# An antibody Fv against a Selenomonas excisionase-family protein

The surface this antibody covers combines helices, short strands and connecting loops, with lysines and arginines set among valines and a tyrosine. It belongs to a DNA binding domain-containing protein of the excisionase family from Selenomonas.

Target sequence: MLYEQKILLTVKEFAKVSGLGETCIRNLVRVDGFPVLKNGRKYMIHRQAADKWLEEQAKGTGGHRAAV

Starting design: VH: QVQLVQSGAEVKKPGASVKVSCKASGYTFTSYGINWVRQAPGQGLEWMGWINPGSGDTDYAQKVQGRVTMTADTSTSTAYMDLRSLRSDDTAVYYCAREGHPKSEDGRQVWGQGTTVTVSS VL: DIVMTQTPLSLSVTPGQPASISCKSSQSLVDSDGFITLEWYLQKPGQPPQLLIYEGSFRASGVPDRFSGSGSGTDFTLKISRVEAEDVGIYYCMQGSEPTSTFGQGTKVEIK

The predicted pose of the binder on its target:
Amino acid sequence: MLYEQKILLTVKEFAKVSGLGETCIRNLVRVDGFPVLKNGRKYMIHRQAADKWLEEQAKGTGGHRAAV
Amino acid sequence: QVQLVQSGAEVKKPGASVKVSCKASGYTFTSYGINWVRQAPGQGLEWMGWINPGSGDTDYAQKVQGRVTMTADTSTSTAYMDLRSLRSDDTAVYYCAREGHPKSEDGRQVWGQGTTVTVSS
Amino acid sequence: DIVMTQTPLSLSVTPGQPASISCKSSQSLVDSDGFITLEWYLQKPGQPPQLLIYEGSFRASGVPDRFSGSGSGTDFTLKISRVEAEDVGIYYCMQGSEPTSTFGQGTKVEIK
């Protein structure tokens, strides 16, 4: 499956495209500012916004990273 | 200012139906699911079902499956619960509750005030 | 439907003392993405229920830190470190696994 074509990803799908572990991502969805939506009872990660959020953290601009 | 305002109390005879309304305001109606929960006098909480107002998808508790229909009208931002073939043990306060999203300021879980439905002959 | 069993069903607590409520599910409450679907609610007298804890252990906005949730799989605990008069009411656990949700029977907490 080509996950980069989807707008909204599950935790498992985002793990596959981001290189982050699932436990790390489960903690990220609880971090204020990390871009998630609820689809029914499931967290869904907005791929493009999450990529941008991670880019911001990697630049060292003072953004917070999830503690895991 | 997220609010859920429910319709008024109802008195019904066994075998009738009741349709409880839940008018939402202060948020994007289609972005959050709505649960329906009831509580018989002196009893605990009983989950009845859930609706996604955006898609119209529903799930119903097994106990009421076949007797309940949950709908949403996006033009009026109103959710409905229609319970048919009423029995005396359907006497309860019926609540609607919007699901929460813990990350957003307007994503807190919100409950309606409750609607008393009395089923008696 | 998943059965939720609470113990005790009633609890009388001296003010300032701790309280502990157990909730057991008939099936694991870990979903396919690894989230715990267990929630805790308080219903104060004459009010609708309010969410205290979501995902087993996370406090909802505005909930004091004297409330804590723990557990995993099928065995969950709500603790109140120091019970206050405003904590009186009925506590429910609820599982939110698809397709259906279920409440526990409730635990009445009162001050003695």

Every structure and every effect on binding here is a computational prediction, not a measurement. Each design is made from the running best and compared with it. Binder residues carry the label VH or VL, and unlabelled residues belong to the target. Numbering runs sequentially along each chain and follows no antibody scheme.

## CDR-H2 and CDR-H3, with CDR-L3 alongside

With VH Asn52Tyr, predicted binding is preserved. The asparagine in CDR-H2 only grazes target Asn39 and Gly40, whereas the tyrosine rests on Gly40 and hydrogen-bonds to the Lys38 backbone. Elsewhere, VH His101 settles against Tyr43, and VL Glu55 loses its hydrogen bond to that residue. The gains and the loss may cancel, and the starting design remains the running best.

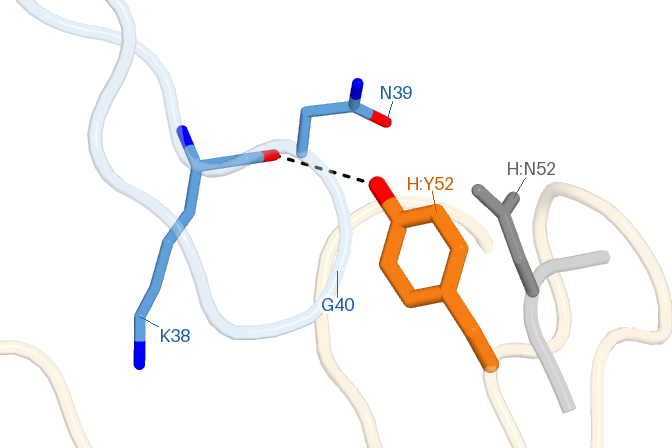
VH Asn52Tyr beside target Lys38, Asn39 and Gly40, with the old side chain gray, the new one orange and target residues blue. Each close-up shows one of several predicted models, with close polar atoms joined by dashes; a bond that most other predictions lack is treated as absent in the text.

Predicted engagement of the target by the VH Gly100Met/VL Ser97Leu variant intensifies. Neither new side chain does much directly: the methionine in CDR-H3 brushes Lys38 as the glycine did, and the leucine in CDR-L3 trades a backbone hydrogen bond to Arg41 for a faint touch. Their neighbours gain, however. The backbones of VL Gly96 and VL Thr100 now bond to Arg41, and VH Lys103 bonds to the Phe34 backbone. The loops may be seated better, though neither change can be credited alone. Both are carried forward.

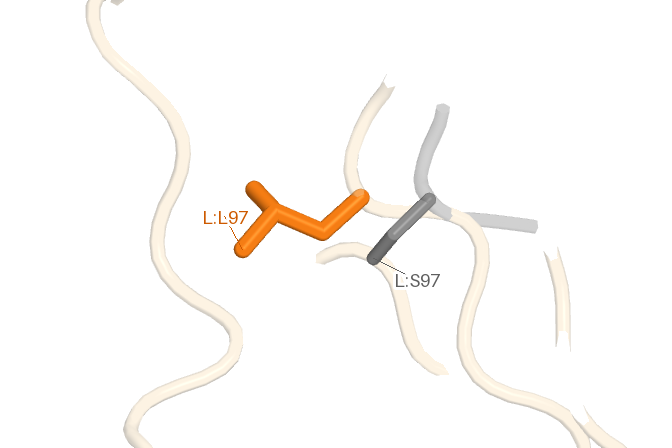
VL Ser97Leu, with no target residue near enough to be drawn.

When VH Pro102Leu/VL Thr100Gln is introduced, the modelled complex is weaker. The leucine lies against Tyr43 as the proline did, but the glutamine gives up the threonine's backbone hydrogen bond to Arg41. VH Lys103 gains a bond to the Val29 backbone while slipping off Arg30, and VL Glu55 no longer leans on Tyr43. Either change could be responsible, and neither is kept.

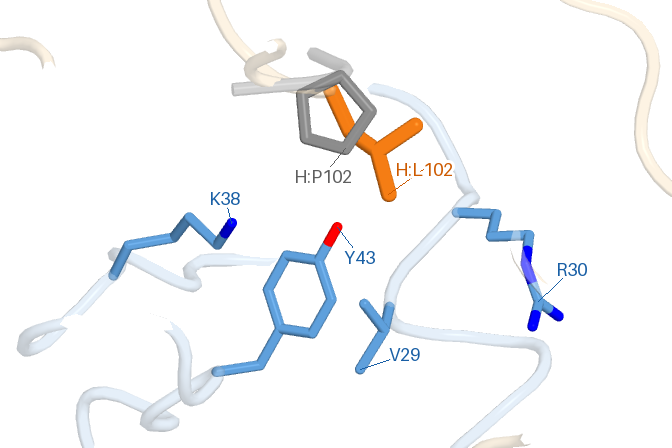
VH Pro102Leu with target Val29, Arg30, Lys38 and Tyr43.

VH Lys103Ser leaves the antibody a stronger predicted binder. The lysine stretches across Val29, Arg30 and Val31, bonding to the backbones of Val31 and Phe34. The serine keeps a bond to Phe34 and adds a backbone-to-backbone hydrogen bond with Gly33. Nearby, the VH Met100 backbone bonds to Lys38, while VH His101 rests on Val36 and bonds to its backbone. A short side chain probably lets CDR-H3 lie closer along the target's main chain. This design becomes the running best.

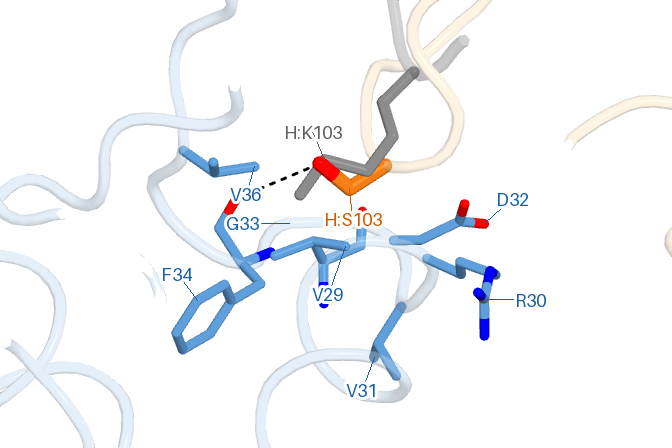
VH Lys103Ser with the target stretch from Val29 to Phe34, and Val36.

## CDR-L1, CDR-L2 and CDR-H3 at the helices

Once VL Ser32Ala is in place, the antibody is expected to bind as before. This CDR-L1 position keeps its backbone hydrogen bond to Lys12 but loses the hydroxyl that bonds to Lys42. Such a bond may be worth little when water can take its place. The running best keeps serine.

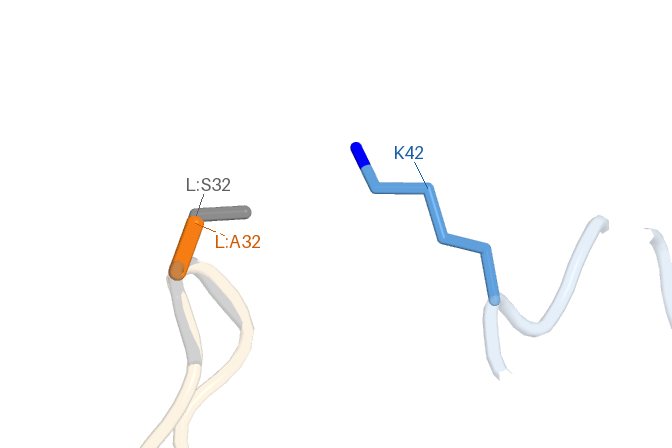
VL Ser32Ala next to target Lys42.

In the VL Phe58Pro mutant, computed binding is preserved. Both residues sit against Arg30 from CDR-L2, which suggests that this contact does not require an aromatic ring. The VL Thr100 backbone loses its bond to Arg41 at no evident cost. The change is not carried forward.

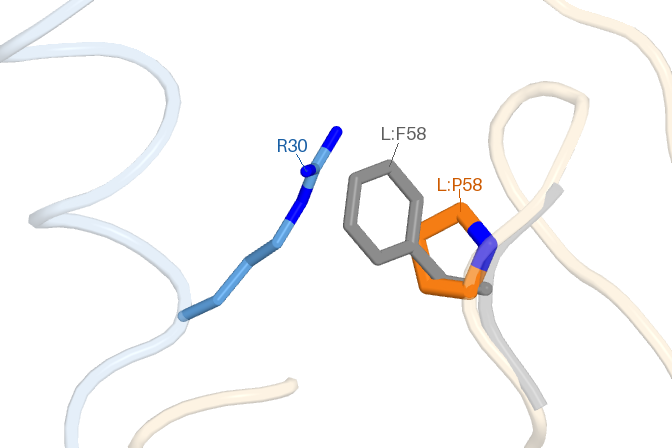
VL Phe58Pro next to target Arg30.

Predicted engagement by the VL Asp33Gly variant wanes sharply. The aspartate in CDR-L1 forms a salt bridge with Lys42, hydrogen-bonds to the Lys12 backbone and nestles against Val11, while its own backbone bonds to Arg26. Glycine retains only the Arg26 bond. VL Ser32 also lets go of Lys12, and VL Glu55 stops leaning on Tyr43. The carboxylate appears to anchor the loop on this basic patch, and glycine's flexibility may compound its loss. Aspartate stays.

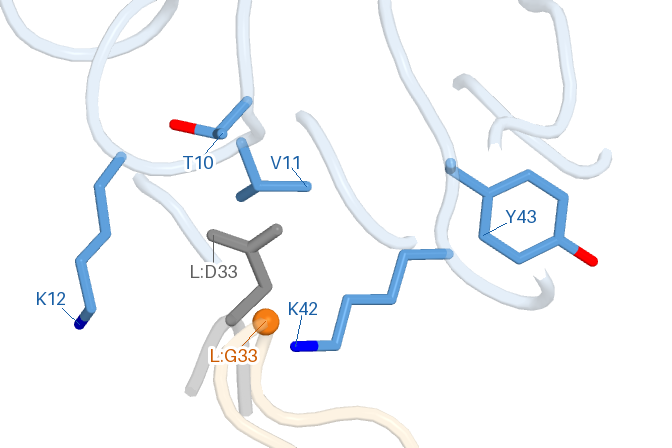
VL Asp33Gly among target Thr10, Val11, Lys12, Lys42 and Tyr43.

When VL Asp33Phe is introduced, the predicted complex is far weaker. The variant cannot be placed reliably on the target, so its contacts are unknown. A phenyl ring can neither pair with Lys42 nor replace the hydrogen bond to Lys12. Read alongside the glycine result, this suggests that bulk is no substitute for the aspartate's chemistry. The running best stands.

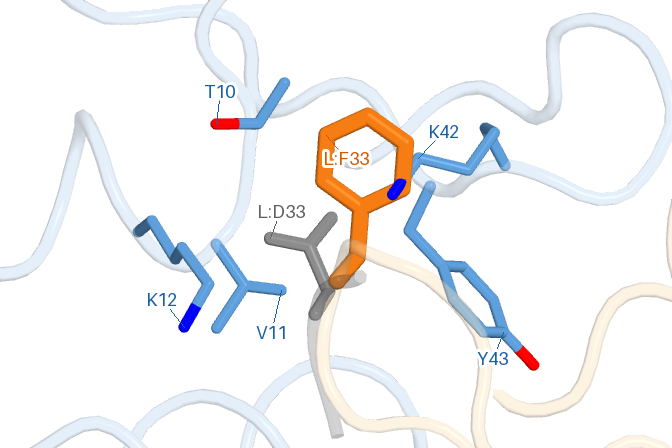
VL Asp33Phe laid onto the earlier design's pose, with target Thr10, Val11, Lys12, Lys42 and Tyr43.

VH Pro102Thr makes the antibody a weaker binder in the prediction. The proline fits against Arg30 and Tyr43. Threonine instead hydrogen-bonds to Tyr43 and the Val29 backbone, and VL Glu55 loses its close fit against Tyr43. New hydrogen bonds need not mean better binding, because polar groups must shed water to form them. Proline's shape and rigidity probably serve CDR-H3 better, which also fits the earlier design carrying leucine here. Proline is retained.

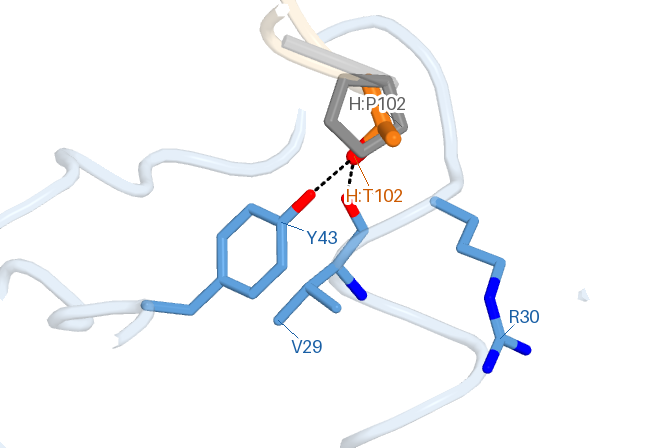
VH Pro102Thr with target Val29, Arg30 and Tyr43.

With VL Phe35Pro in place, the antibody is expected to bind far more loosely. The phenylalanine in CDR-L1 sits among Val11, Arg26, Val29 and Tyr43, where valines, an aromatic ring and an arginine's hydrocarbon stem offer nonpolar surface. The proline variant yields no trustworthy bound arrangement. Proline probably fails to fill this space and may also distort the loop. The change is dropped.

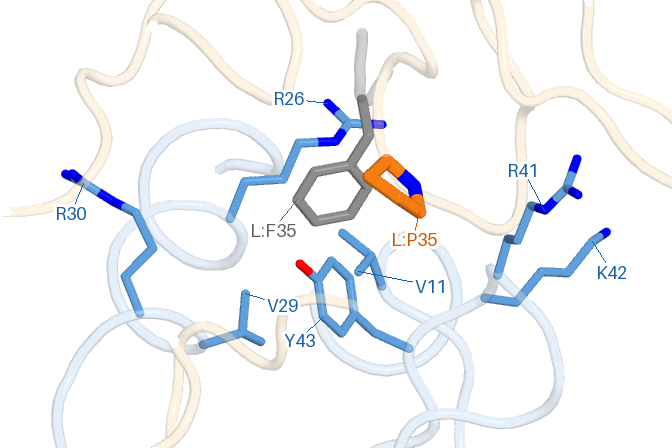
VL Phe35Pro among target residues including Val11, Arg26, Val29 and Tyr43.

## VL around target Arg41 and Lys42

With VL Thr37Met, predicted binding is enhanced. The threonine in CDR-L1 makes no consistent contact with the target, but methionine reaches Arg41 and lies against it. A long, flexible, nonpolar side chain plausibly suits the arginine's stem while leaving its charged tip free to bond with CDR-L3. Methionine joins the running best.

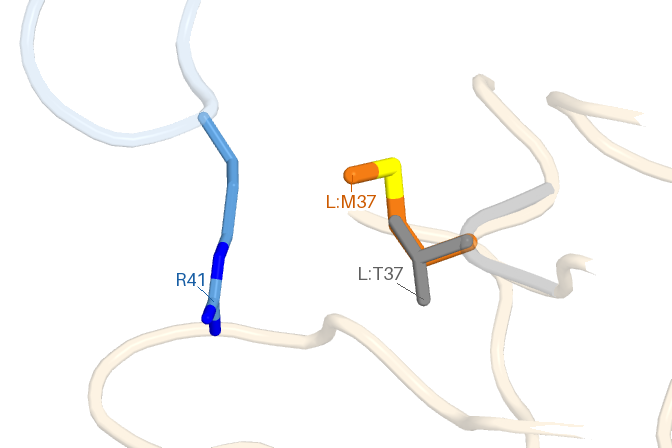
VL Thr37Met next to target Arg41.

Modelled engagement by the VL Asp31Gly/VL Glu98Ile variant wanes. The aspartate in CDR-L1 only skims Lys42, and glycine makes no lasting contact. The glutamate in CDR-L3 lies along Arg41 and bonds to its backbone, whereas isoleucine hardly reaches it. VH Asn52 gains a bond to Asn39 and VH Glu99 meets Gly40, but VH His101 leaves Lys38. Hydrogen bonds from VL Ser32 to Lys42 and from VL Asp33 to Lys12 also disappear. A disturbed CDR-L1 may explain the decline, though the two changes cannot be separated. Neither is kept.

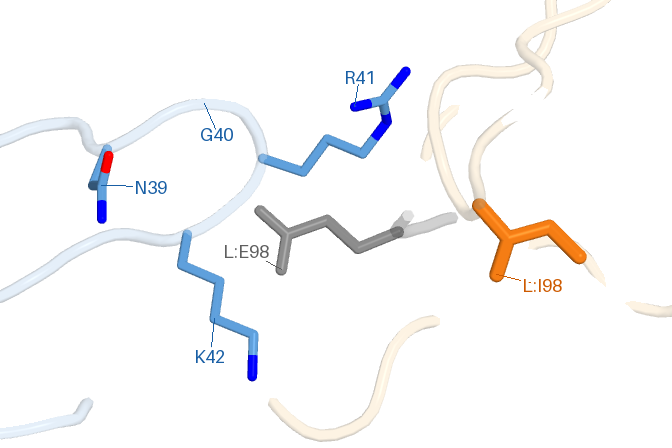
VL Glu98Ile with target Asn39, Gly40, Arg41 and Lys42.

When VL Glu98Thr is introduced, the complex is no different in predicted strength. Threonine replaces the glutamate's contacts with a hydrogen bond from its own backbone to Arg41. VL Asp31 gains a salt bridge with Lys42, while VL Thr100 loses its backbone bond to Arg41. The glutamate thus seems replaceable, but it stays in the running best.

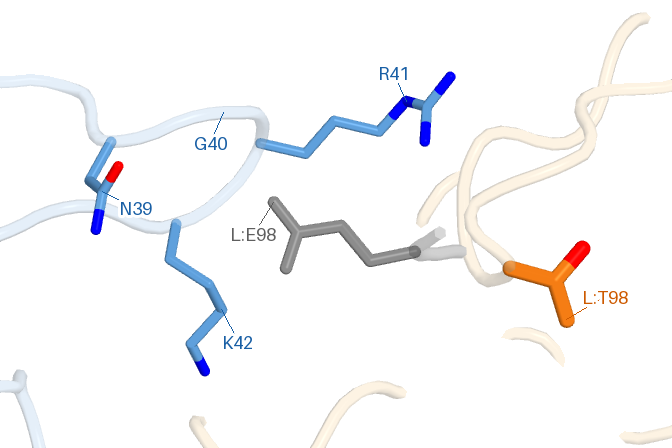
VL Glu98Thr with target Asn39, Gly40, Arg41 and Lys42.

## VL around target Arg30 and Tyr43

VL Phe35Leu leaves the antibody a weaker predicted binder. Leucine still meets Arg26 and Tyr43 but misses Val11 and Val29, and the VH Met100 backbone loses its bond to Lys38. Together with the proline result, this suggests that nonpolar character is insufficient and that the site favors the breadth of the ring. Phenylalanine stays.

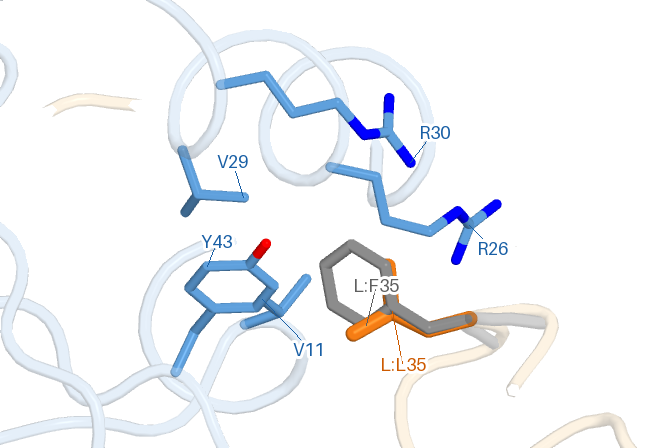
VL Phe35Leu among target Val11, Arg26, Val29, Arg30 and Tyr43.

Once VL Glu55Arg is made, the antibody is predicted to bind much more loosely. The glutamate in CDR-L2 forms a salt bridge with Arg30 and both touches and hydrogen-bonds to Tyr43. Arginine still touches Tyr43 and finds the Arg41 backbone, but the salt bridge and the bond to Tyr43 are gone. A new salt bridge from VH Glu99 to Lys38 and contact between VH Pro102 and Val29 do not compensate. The likely cause is that like charges now meet near Arg30. Glutamate is retained.

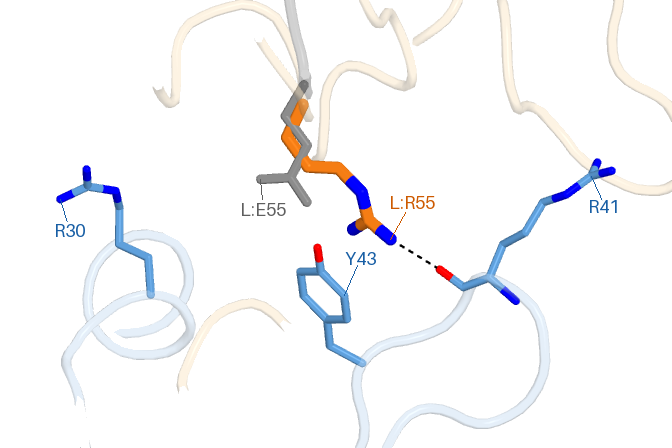
VL Glu55Arg with target Arg30, Arg41 and Tyr43.

In the VL Phe58Tyr mutant, computed binding is preserved. Tyrosine keeps the ring's contact with Arg30 and adds a hydrogen bond to it, while the VL Gly96 backbone loses its bond to Arg41. As with proline, the position appears tolerant. The running best is unchanged.

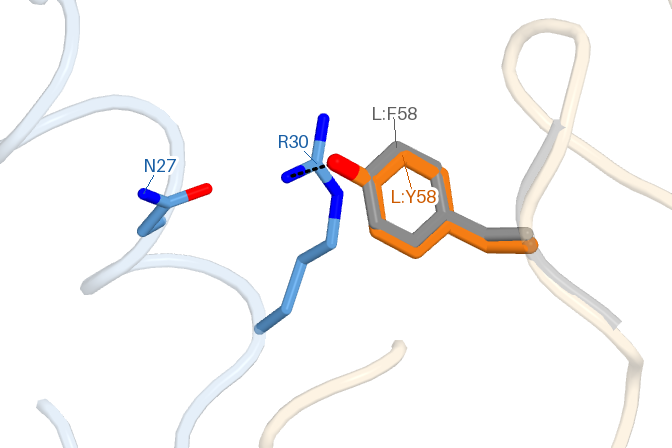
VL Phe58Tyr with target Asn27 and Arg30.

## CDR-L3 and CDR-L1 beside target Arg41

Predicted engagement by the VL Leu97Tyr variant persists unchanged. Leucine scarcely meets Arg41, and tyrosine has no steady partner on the target. This side chain probably contributes little directly, and leucine stays.

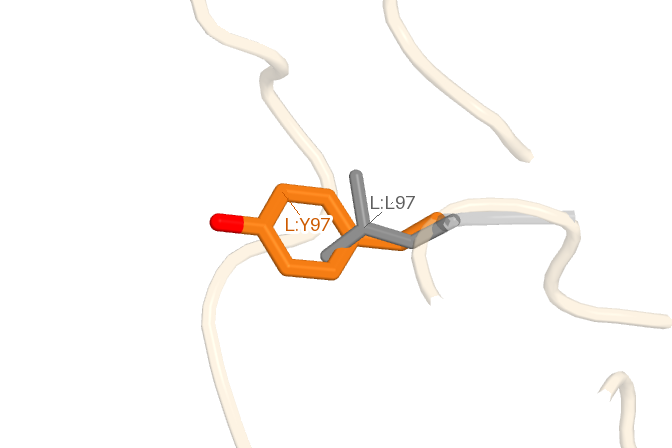
VL Leu97Tyr, with no target residue near enough to be drawn.

When VL Met37Tyr is introduced, the modelled complex is far weaker. Tyrosine lies against Arg41, as methionine does, and also against Lys42. That lysine gains a salt bridge with VL Asp31 and contact with VL Glu98, but loses its bond to VL Ser32. Meanwhile, VL Asp33 loses its hold on Val11 and the Lys12 backbone. The rigid ring seems to displace the CDR-L1 anchor, whereas methionine can bend to fit and threonine falls short. Methionine is retained.

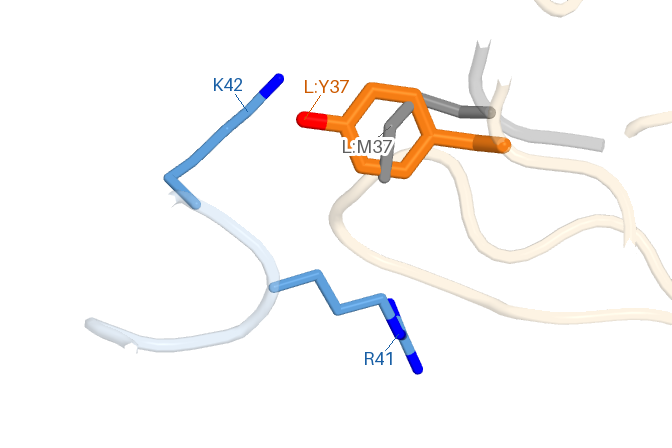
VL Met37Tyr with target Arg41 and Lys42.

## The interface as a whole

The best design of the series carries VH Gly100Met/VH Lys103Ser/VL Thr37Met/VL Ser97Leu. Its predicted binding is far better than that of the starting design, although confidence in the modelled interface is only moderate.

Final design: VH: QVQLVQSGAEVKKPGASVKVSCKASGYTFTSYGINWVRQAPGQGLEWMGWINPGSGDTDYAQKVQGRVTMTADTSTSTAYMDLRSLRSDDTAVYYCAREMHPSSEDGRQVWGQGTTVTVSS VL: DIVMTQTPLSLSVTPGQPASISCKSSQSLVDSDGFIMLEWYLQKPGQPPQLLIYEGSFRASGVPDRFSGSGSGTDFTLKISRVEAEDVGIYYCMQGLEPTSTFGQGTKVEIK

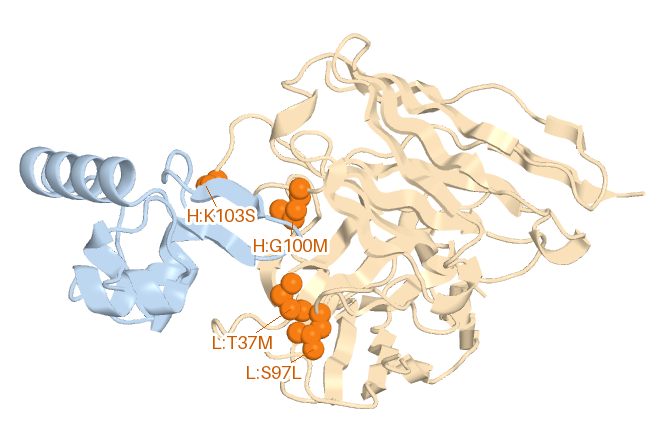
The whole final complex, with the target pale blue, the binder pale orange and side chains that differ from the start shown as orange spheres.

The predictions favor a binder that meets this basic surface with well-placed acids: aspartate at VL 33 for target Lys42 and the Lys12 backbone, and glutamate at VL 55 for Arg30 and Tyr43. They also favor a broad aromatic ring at VL 35 to span Val11, Arg26, Val29 and Tyr43, and a flexible nonpolar side chain at VL 37 against Arg41, which CDR-L3 holds largely through its backbone. In CDR-H3, they prefer proline at VH 102 and a small residue such as serine at VH 103, with the loop bonding to the target's main chain. VH Met100 and VL Leu97 are supported only as a pair.

VH 52 and VL 32, 58 and 97 tolerate the single changes tried, and VL 98 accepts threonine. The predictions argue against removing the acid at VL 33, reversing the charge at VL 55, shrinking VL 35, replacing the proline at VH 102 or putting a bulky ring at VL 37. An added contact is a poor bargain in these models if it unsettles the residues that already carry the interface.